A phenylalanine on a β-strand marks this site on a PilZ domain-containing protein from Thalassobacillus. Isoleucines lie beside it, and around them are lysines, aspartates and glutamines, so the surface offers both hydrocarbon and polar groups. The binder is a 124-residue nanobody, and each chain is numbered sequentially, not by an antibody convention. All structures and binding effects described here are inferred by computation, and none has been observed.

Target: MYYRRNEAFRYSFEPNLAAKFIANTSEQTKGELHILDISLHGMKVNLPAHPYQKGDKIFIQFMLVNQQFDVDGEIVWLKPLGKKVQAGVQLSTTESVRKQLVDQLKVYAKKKNDSAG

Starting nanobody: QVQLQESGGGLEQAGDSLRLSCAASGLKFILPEMGWFRQAPGKEREFVAYISAFDDDEYYTNSVKGRFTISRDNAKNTVYLQMNSLKPEDTAVYYCARLRGGGNIEDENNYNYWGQGTQVTVSS

Structure prediction before any mutation:
Amino acid sequence: MYYRRNEAFRYSFEPNLAAKFIANTSEQTKGELHILDISLHGMKVNLPAHPYQKGDKIFIQFMLVNQQFDVDGEIVWLKPLGKKVQAGVQLSTTESVRKQLVDQLKVYAKKKNDSAG
Amino acid sequence: QVQLQESGGGLEQAGDSLRLSCAASGLKFILPEMGWFRQAPGKEREFVAYISAFDDDEYYTNSVKGRFTISRDNAKNTVYLQMNSLKPEDTAVYYCARLRGGGNIEDENNYNYWGQGTQVTVSS
Repeated sequence: MYYRRNEAFRYSFEPNLAAKFIANTSEQTKGELHILDISLHGMKVNLPAHPYQKGDKIFIQFMLVNQQFDVDGEIVWLKPLGKKVQAGVQLSTTESVRKQLVDQLKVYAKKKNDSAG
Repeated sequence: QVQLQESGGGLEQAGDSLRLSCAASGLKFILPEMGWFRQAPGKEREFVAYISAFDDDEYYTNSVKGRFTISRDNAKNTVYLQMNSLKPEDTAVYYCARLRGGGNIEDENNYNYWGQGTQVTVSS
């Protein structure tokens, strides 16, 4: 796996990656979401059904290999899909976190390919 | 950049109660795993209490168990430290902080956002 310029650092999870979240809705929604894909500045996720709004802040905690990532984000689009809501999340990450994310995604992808072999 | 802000500090007598508050300033900011620390004059900063919004778990250092209670108000996005039965040895600057995720909750180096602190003084 390698990354290309512009959209180079996008990884699609198969299966989708489970993560914990807290969303800053009026009642502060928490639970488990699934990450469909991730880039340096964004995620596509499946959230449990709730009346989210664009602009809601969201905190997402997930594990890659043996490293936990805690990221702050903002919901920028929503697509209700019955019992769940698909959402785009814009991430507020530091340069250090983005570098660690790239490094761990490379390890994750290699480990998955080795297991499939 | 997000900054946490403590409030509610003051001068109290031994046996009194005081409630500290911790809220984010500036941009809206979620408070998932939060700790209170304190630093007495001439001492290192030490862990006091921790709360998780994920599990609703609470942990306290031994010297404050049964006297202090950490809590959160989700609607106000605020974390509190209720300090009952205050003692002179509770005199310190109290800081709230957000855990970076993973690691020992008592280790201040695992916290990545800190408040400026609020002074609590307990006279005998």

The phenylalanine is target F59, and the binder's I30 and P32 (CDR1), F54 (CDR2) and R98 (CDR3) all rest against it. Binder D56 forms a salt bridge with target K30, as binder R98 does with target D72. Each mutant is compared with the parent, meaning the best design up to that point.

## Mutant 1: CDR1 and CDR3

In this model, K28V/G101S appears to leave the binder no better or worse at binding. Valine lies against target K57, as the lysine did. Serine keeps the glycine's backbone hydrogen bond to target D70, adds hydrogen bonds to Q61 and D70, and touches Q68. New polar bonds may only repay the cost of displacing water. The starting design remains the parent.

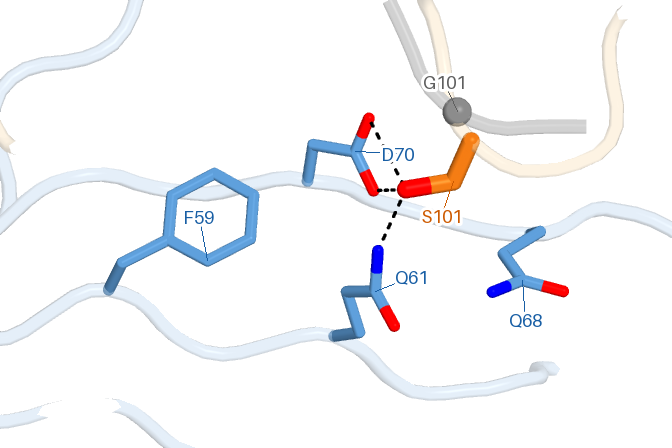
G101S beside target F59, Q61, Q68 and D70, with the old side chain gray, the new one orange and target residues blue. Dashes in these pictures mark polar contacts in a single prediction; a bond that most other predictions lack is treated as absent in the text.

## Mutant 2: CDR2

For F54L/D56T, the prediction is much weaker binding. The mutant cannot be placed reliably on the target. In the parent, the F54 ring spans target K20, F21, I22, F59 and Q61, while D56 pairs with target K30. Leucine lacks the broad, flat face and threonine lacks the charge, so either loss could be responsible. Neither replacement is kept.

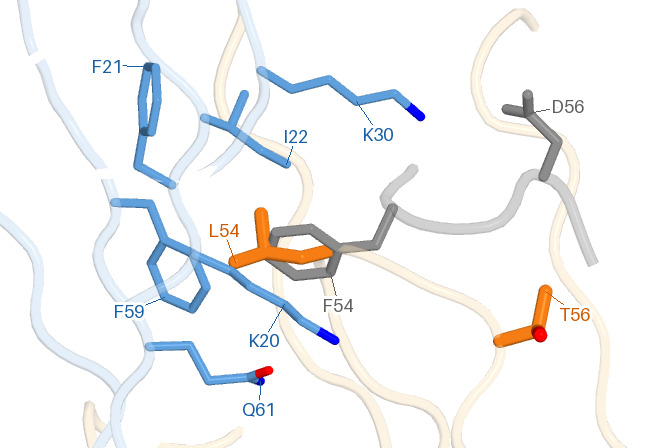
F54L/D56T with target K20, F21, I22, K30, F59 and Q61.

## Mutant 3: CDR1 and CDR3

Mutant K28I/R100T is predicted to be affinity-enhancing. The contacts hardly change: I28 still meets target K57, and T100, like the arginine, only grazes target D70. Isoleucine can cover the hydrocarbon stem of K57 without bringing a second positive charge near it, which may help, but the two replacements cannot be separated. This mutant becomes the parent.

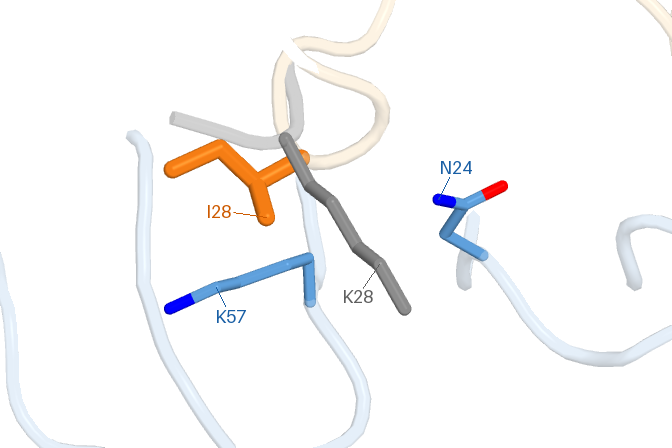
K28I near target N24 and K57.

## Mutant 4: CDR1 and CDR2

As modelled, I28T/D56V leaves the binder worse at binding. T28 loses hold of target K57, and uncharged V56 gives up the salt bridge to target K30. Binder I30 also slips from K57, and framework R72 loses its hydrogen bond to target Q28. Both edges of the site seem to loosen, and the parent stands.

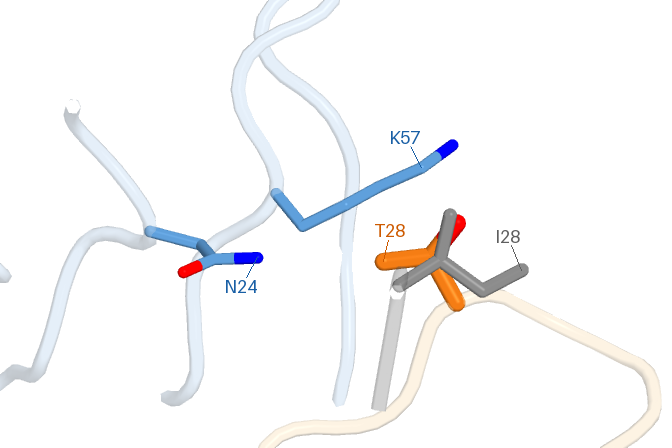
I28T near target N24 and K57.

## Mutant 5: CDR1 and CDR3

The computed verdict on I28A/G101S is weaker binding. Alanine still reaches target K57, though with less surface to offer. S101 merely brushes target D70, where glycine made a backbone hydrogen bond, and the extra bonds of mutant 1 do not recur. Either change could account for the decline, and both are dropped.

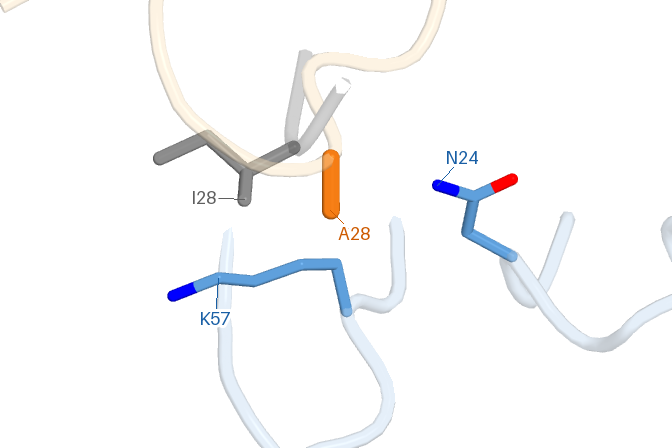
I28A near target N24 and K57.

## Mutant 6: CDR2

Mutant A53Q/F54Y is predicted to lower affinity sharply. Q53 keeps the backbone bond to target K30, touches I22 and gains a hydrogen bond to target Q28. Y54, however, retains only target K20, I22 and Q61, losing F21 and F59. The binder's D56 salt bridge and R72 hydrogen bond also disappear. The added bulk plausibly lifts CDR2 out of its seat, and the parent is retained.

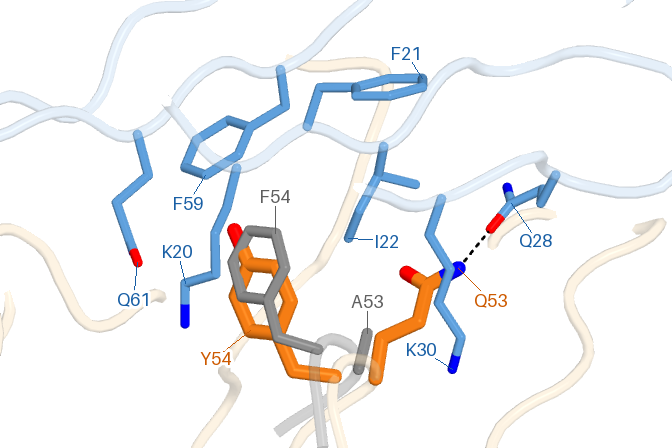
A53Q/F54Y with target K20, F21, I22, Q28, K30, F59 and Q61.

## Mutant 7: CDR1 and CDR2

In the model, I28F/F29G/D56T leaves the binder far worse at binding. F28 lies against target D72 instead of K57, G29 skims target N24 and K57, and T56 makes no lasting contact. Binder R98 leaves target F59, while binder A53 and R72 lose their hydrogen bonds. Such scattered losses suggest a disturbed fit across all three loops. The mutant is discarded.

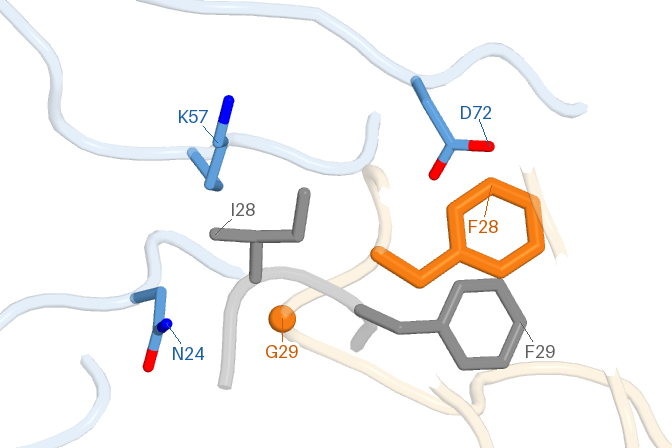
I28F/F29G near target N24, K57 and D72.

## Mutant 8: CDR1 and CDR3

For E33S/T100Y, the prediction is essentially no difference. Serine removes a negative charge close to target D70 but forfeits the hydrogen bond to Q61. Tyrosine reaches target V71, D72 and V97 and bonds to the backbone of S92. The binder shifts: its F29 gains target A23, N24 and F59, while its I30 loses N24, K57 and I58. Gains and losses apparently cancel, and the parent is unchanged.

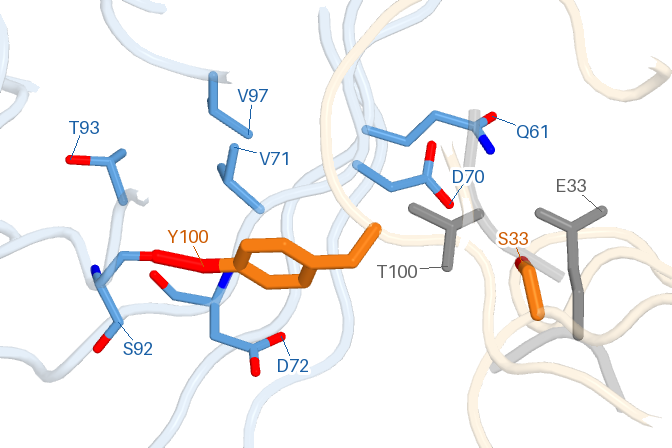
E33S/T100Y with target Q61, D70, V71, D72, S92, T93 and V97.

## Mutant 9: CDR1 and CDR3

Mutant P32Y/E33S/G102Q is predicted to be strongly affinity-lowering. No dependable complex emerges. In the parent, P32 sits against target F59, E33 bonds to Q61, and G102 lies just beside Q68 and D70. Since E33S was tolerated in mutant 8, suspicion falls on the two enlarged side chains. None is carried forward.

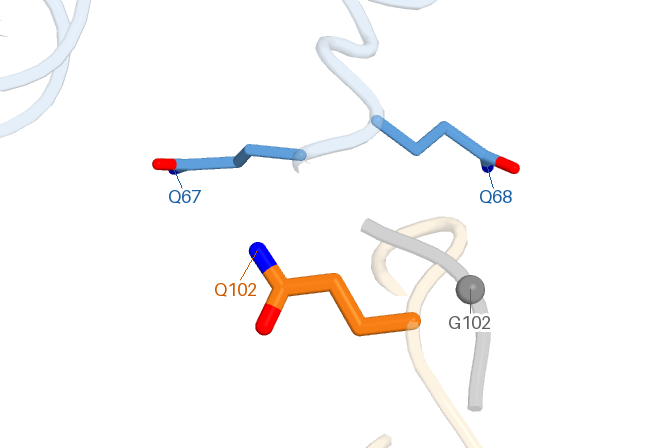
G102Q near target Q67 and Q68, overlaid on the parent's pose.

## Mutant 10: CDR1 and CDR3

In this model, P32Y/G102Q appears to make binding much worse. Again the binder finds no trustworthy position, although E33 is intact, so the pair is enough to do the damage. Tyrosine may crowd target F59, or glutamine may deny CDR3 the close approach that glycine allows. The parent stays.

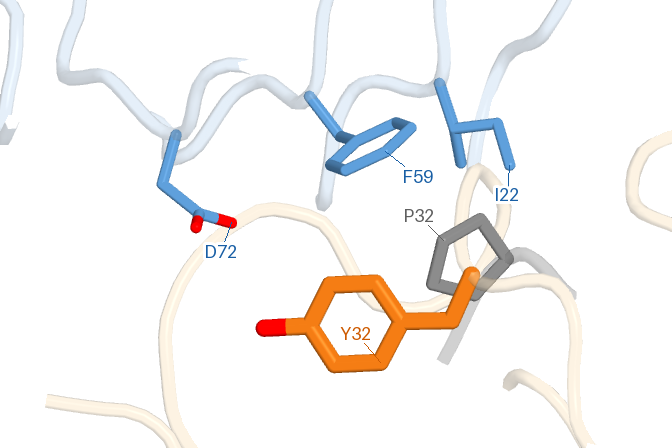
P32Y near target I22, F59 and D72, overlaid on the parent's pose.

## Mutant 11: CDR1 and CDR3

The computed verdict on I28V/G101S/G103P is far weaker binding. V28 loses target K57, and S101 trades the backbone bond to target D70 for a glancing touch on Q68. Position 103 has no stable contact before or after. Valine and serine were tolerated in mutant 1, on a different parent, so proline may be constraining CDR3 unfavorably. The mutant is set aside.

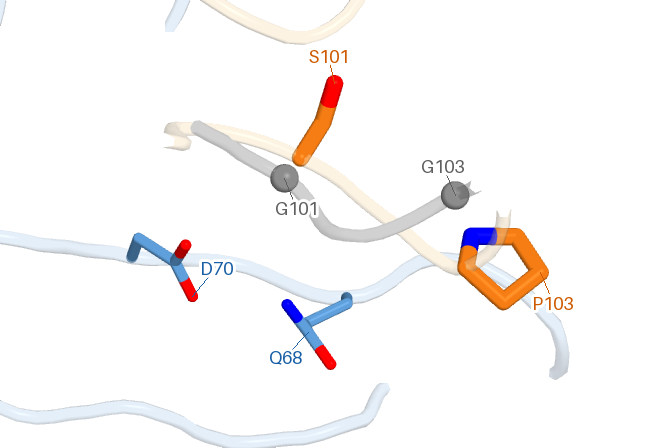
G101S/G103P near target Q68 and D70.

## Mutant 12: CDR1 and CDR3

Mutant F29S/N112G is predicted to enhance affinity. F29 had no lasting contact, whereas S29 settles against target K57, perhaps because a small residue lets CDR1 come closer. Position 112 stays clear of the target in both forms, so contacts reveal nothing of its share. Both replacements join K28I/R100T in the new parent.

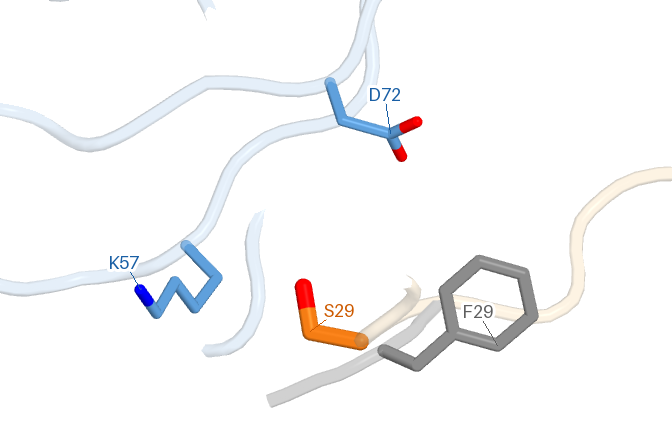
F29S near target K57 and D72.

## Mutant 13: CDR1 and CDR2

As modelled, S29E/F54Y/D56R leaves the binder far worse at binding. No reliable arrangement is found. Glutamate might have paired with target K57, but arginine puts a positive charge where D56 paired with target K30, and tyrosine alters the ring lying on F21 and F59. Repulsion and poor fit are both plausible, and the parent is kept.

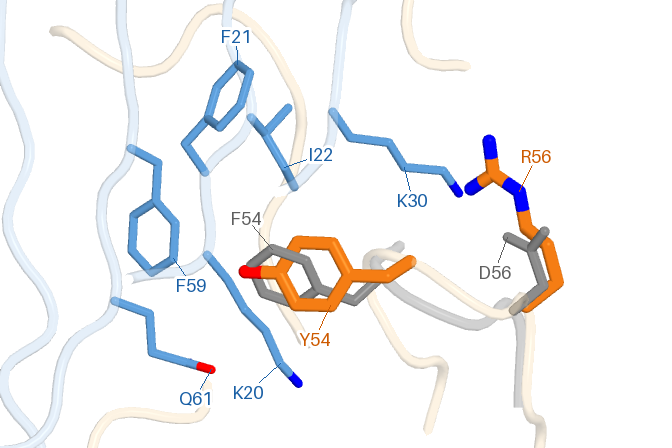
F54Y/D56R with target K20, F21, I22, K30, F59 and Q61, overlaid on the parent's pose.

## Mutant 14: CDR1 and CDR3

For P32G/G101V/G103I, the prediction is much stronger binding. V101 exchanges the glycine's backbone bond to target D70 for packing against Q67, F69, V97 and Q100. I103 meets target M63 and Q68, where glycine held nothing. These branched side chains probably bury nonpolar surface that the parent left unused, and binder T100 now pairs backbone to backbone with D70.

G32 scarcely reaches target F59, but binder A53 moves onto it, and binder I30 gains target A23. The hydrogen bonds from binder A53 to target K30 and binder R72 to target Q28 are lost. No replacement is tested alone, and all three pass into the new parent.

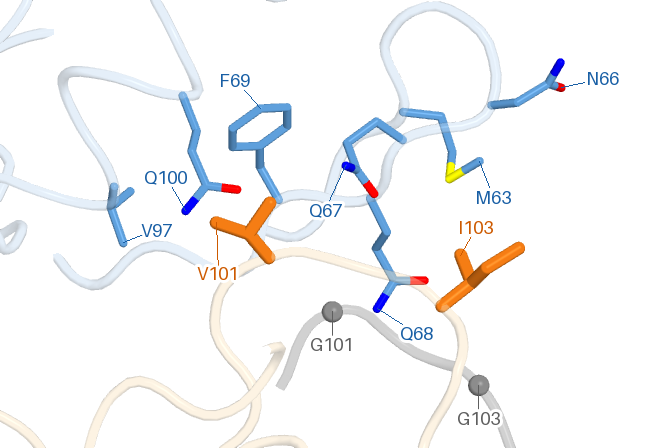
G101V/G103I with target M63, N66, Q67, Q68, F69, V97 and Q100.

## Mutant 15: all three CDRs

Mutant I30P/F54Y/T100V is predicted to lower affinity greatly. The model yields no credible complex. In the parent, I30 nestles among target I22, A23, N24, K57, I58 and F59, a space proline would probably fill poorly. Tyrosine again alters the F54 ring, and valine removes the hydroxyl of T100, whose backbone bonds to target D70. The blame cannot be divided, and the parent stands.

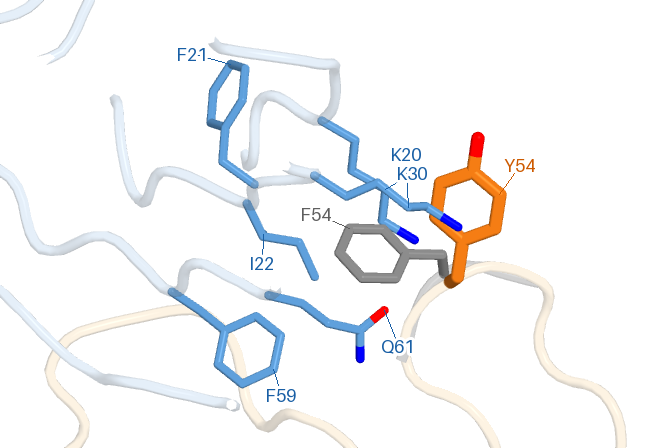
F54Y with target K20, F21, I22, K30, F59 and Q61, overlaid on the parent's pose.

## Mutant 16: CDR1 and CDR3

In this model, E33K/G102A/Y113H appears to leave the binder much worse at binding. K33 keeps the bond to target Q61 and turns a like-charge encounter with D70 into a salt bridge. Yet A102 only leans on target Q68, losing the glycine's backbone bonds to Q67 and Q68, and H113 lets go of target T94. Binder T100 separates from target D70 and V97. The salt bridge seemingly cannot offset an unseated CDR3, and the mutant is dropped.

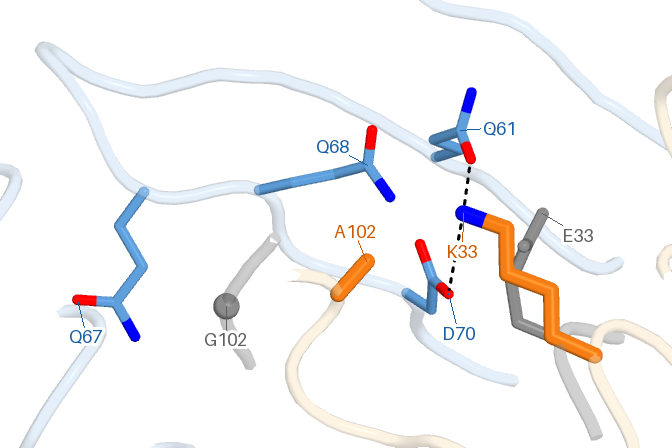
E33K/G102A with target Q61, Q67, Q68 and D70.

## Mutant 17: CDR3

The computed verdict on R98K/L99E/V101N is far weaker binding. K98 preserves the salt bridge to target D72 but not the contact with F59. E99 brings a like charge near target D70, and N101 swaps the valine's packing for a hydrogen bond to target Q100. CDR1 also rearranges, with binder I30 losing target I22 and A23. Polar groups appear to be poor substitutes for nonpolar contact here, and the parent is retained.

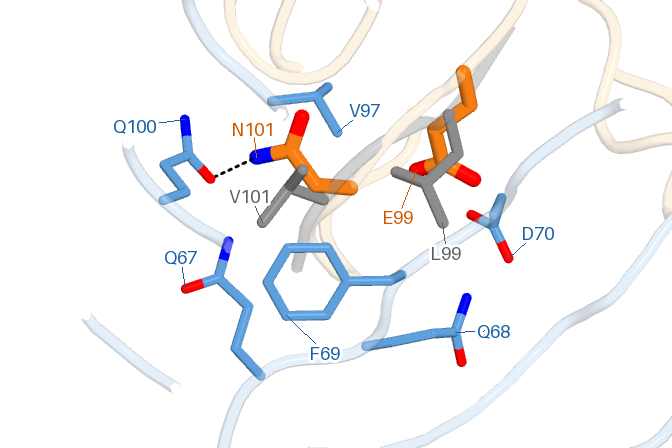
L99E/V101N with target Q67, Q68, F69, D70, V97 and Q100.

## What the target favors

The best design is mutant 14, which carries K28I/F29S/P32G/R100T/G101V/G103I/N112G. It is predicted to bind far better than the starting nanobody, through a confidently modelled interface.

Final nanobody: QVQLQESGGGLEQAGDSLRLSCAASGLISILGEMGWFRQAPGKEREFVAYISAFDDDEYYTNSVKGRFTISRDNAKNTVYLQMNSLKPEDTAVYYCARLTVGINIEDENNYGYWGQGTQVTVSS

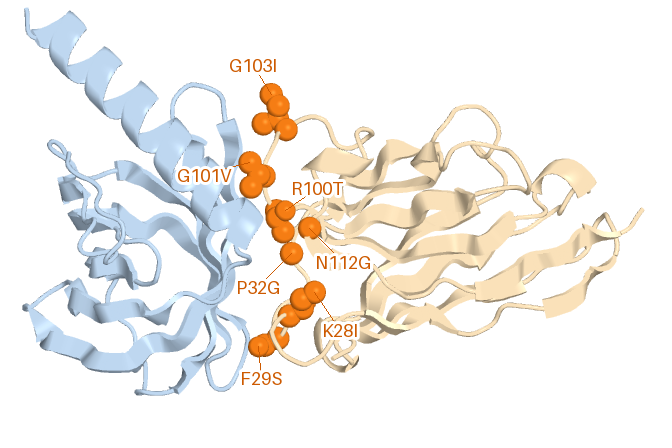
The whole final complex, with the target pale blue, the binder pale orange and side chains that differ from the start as orange spheres.

The predictions favor a binder that covers two nonpolar patches. Around target I22 and F59, they favor isoleucine at binder position 30, phenylalanine at 54 and a small alanine at 53, with R98 both touching F59 and pairing with target D72. Small S29 fits beside target N24 and K57. At the second patch, around target M63, F69 and V97, they favor branched hydrophobic residues at binder 101 and 103. Glycine between them and threonine at 100 accompany backbone hydrogen bonds to target Q67, Q68 and D70, while binder Y113 rests on target T94.

The models disfavor mutants with leucine or tyrosine at 54, tyrosine at 32, a side chain at 102, proline at 30 or 103, or added negative charge near target D70. Every mutant that replaces binder D56 also fares worse, although its salt bridge is not among the final contacts. Because replacements always come in groups, these preferences are inferences. Across the series, the predictions reward close nonpolar fit and backbone pairing more than an added side-chain hydrogen bond or salt bridge.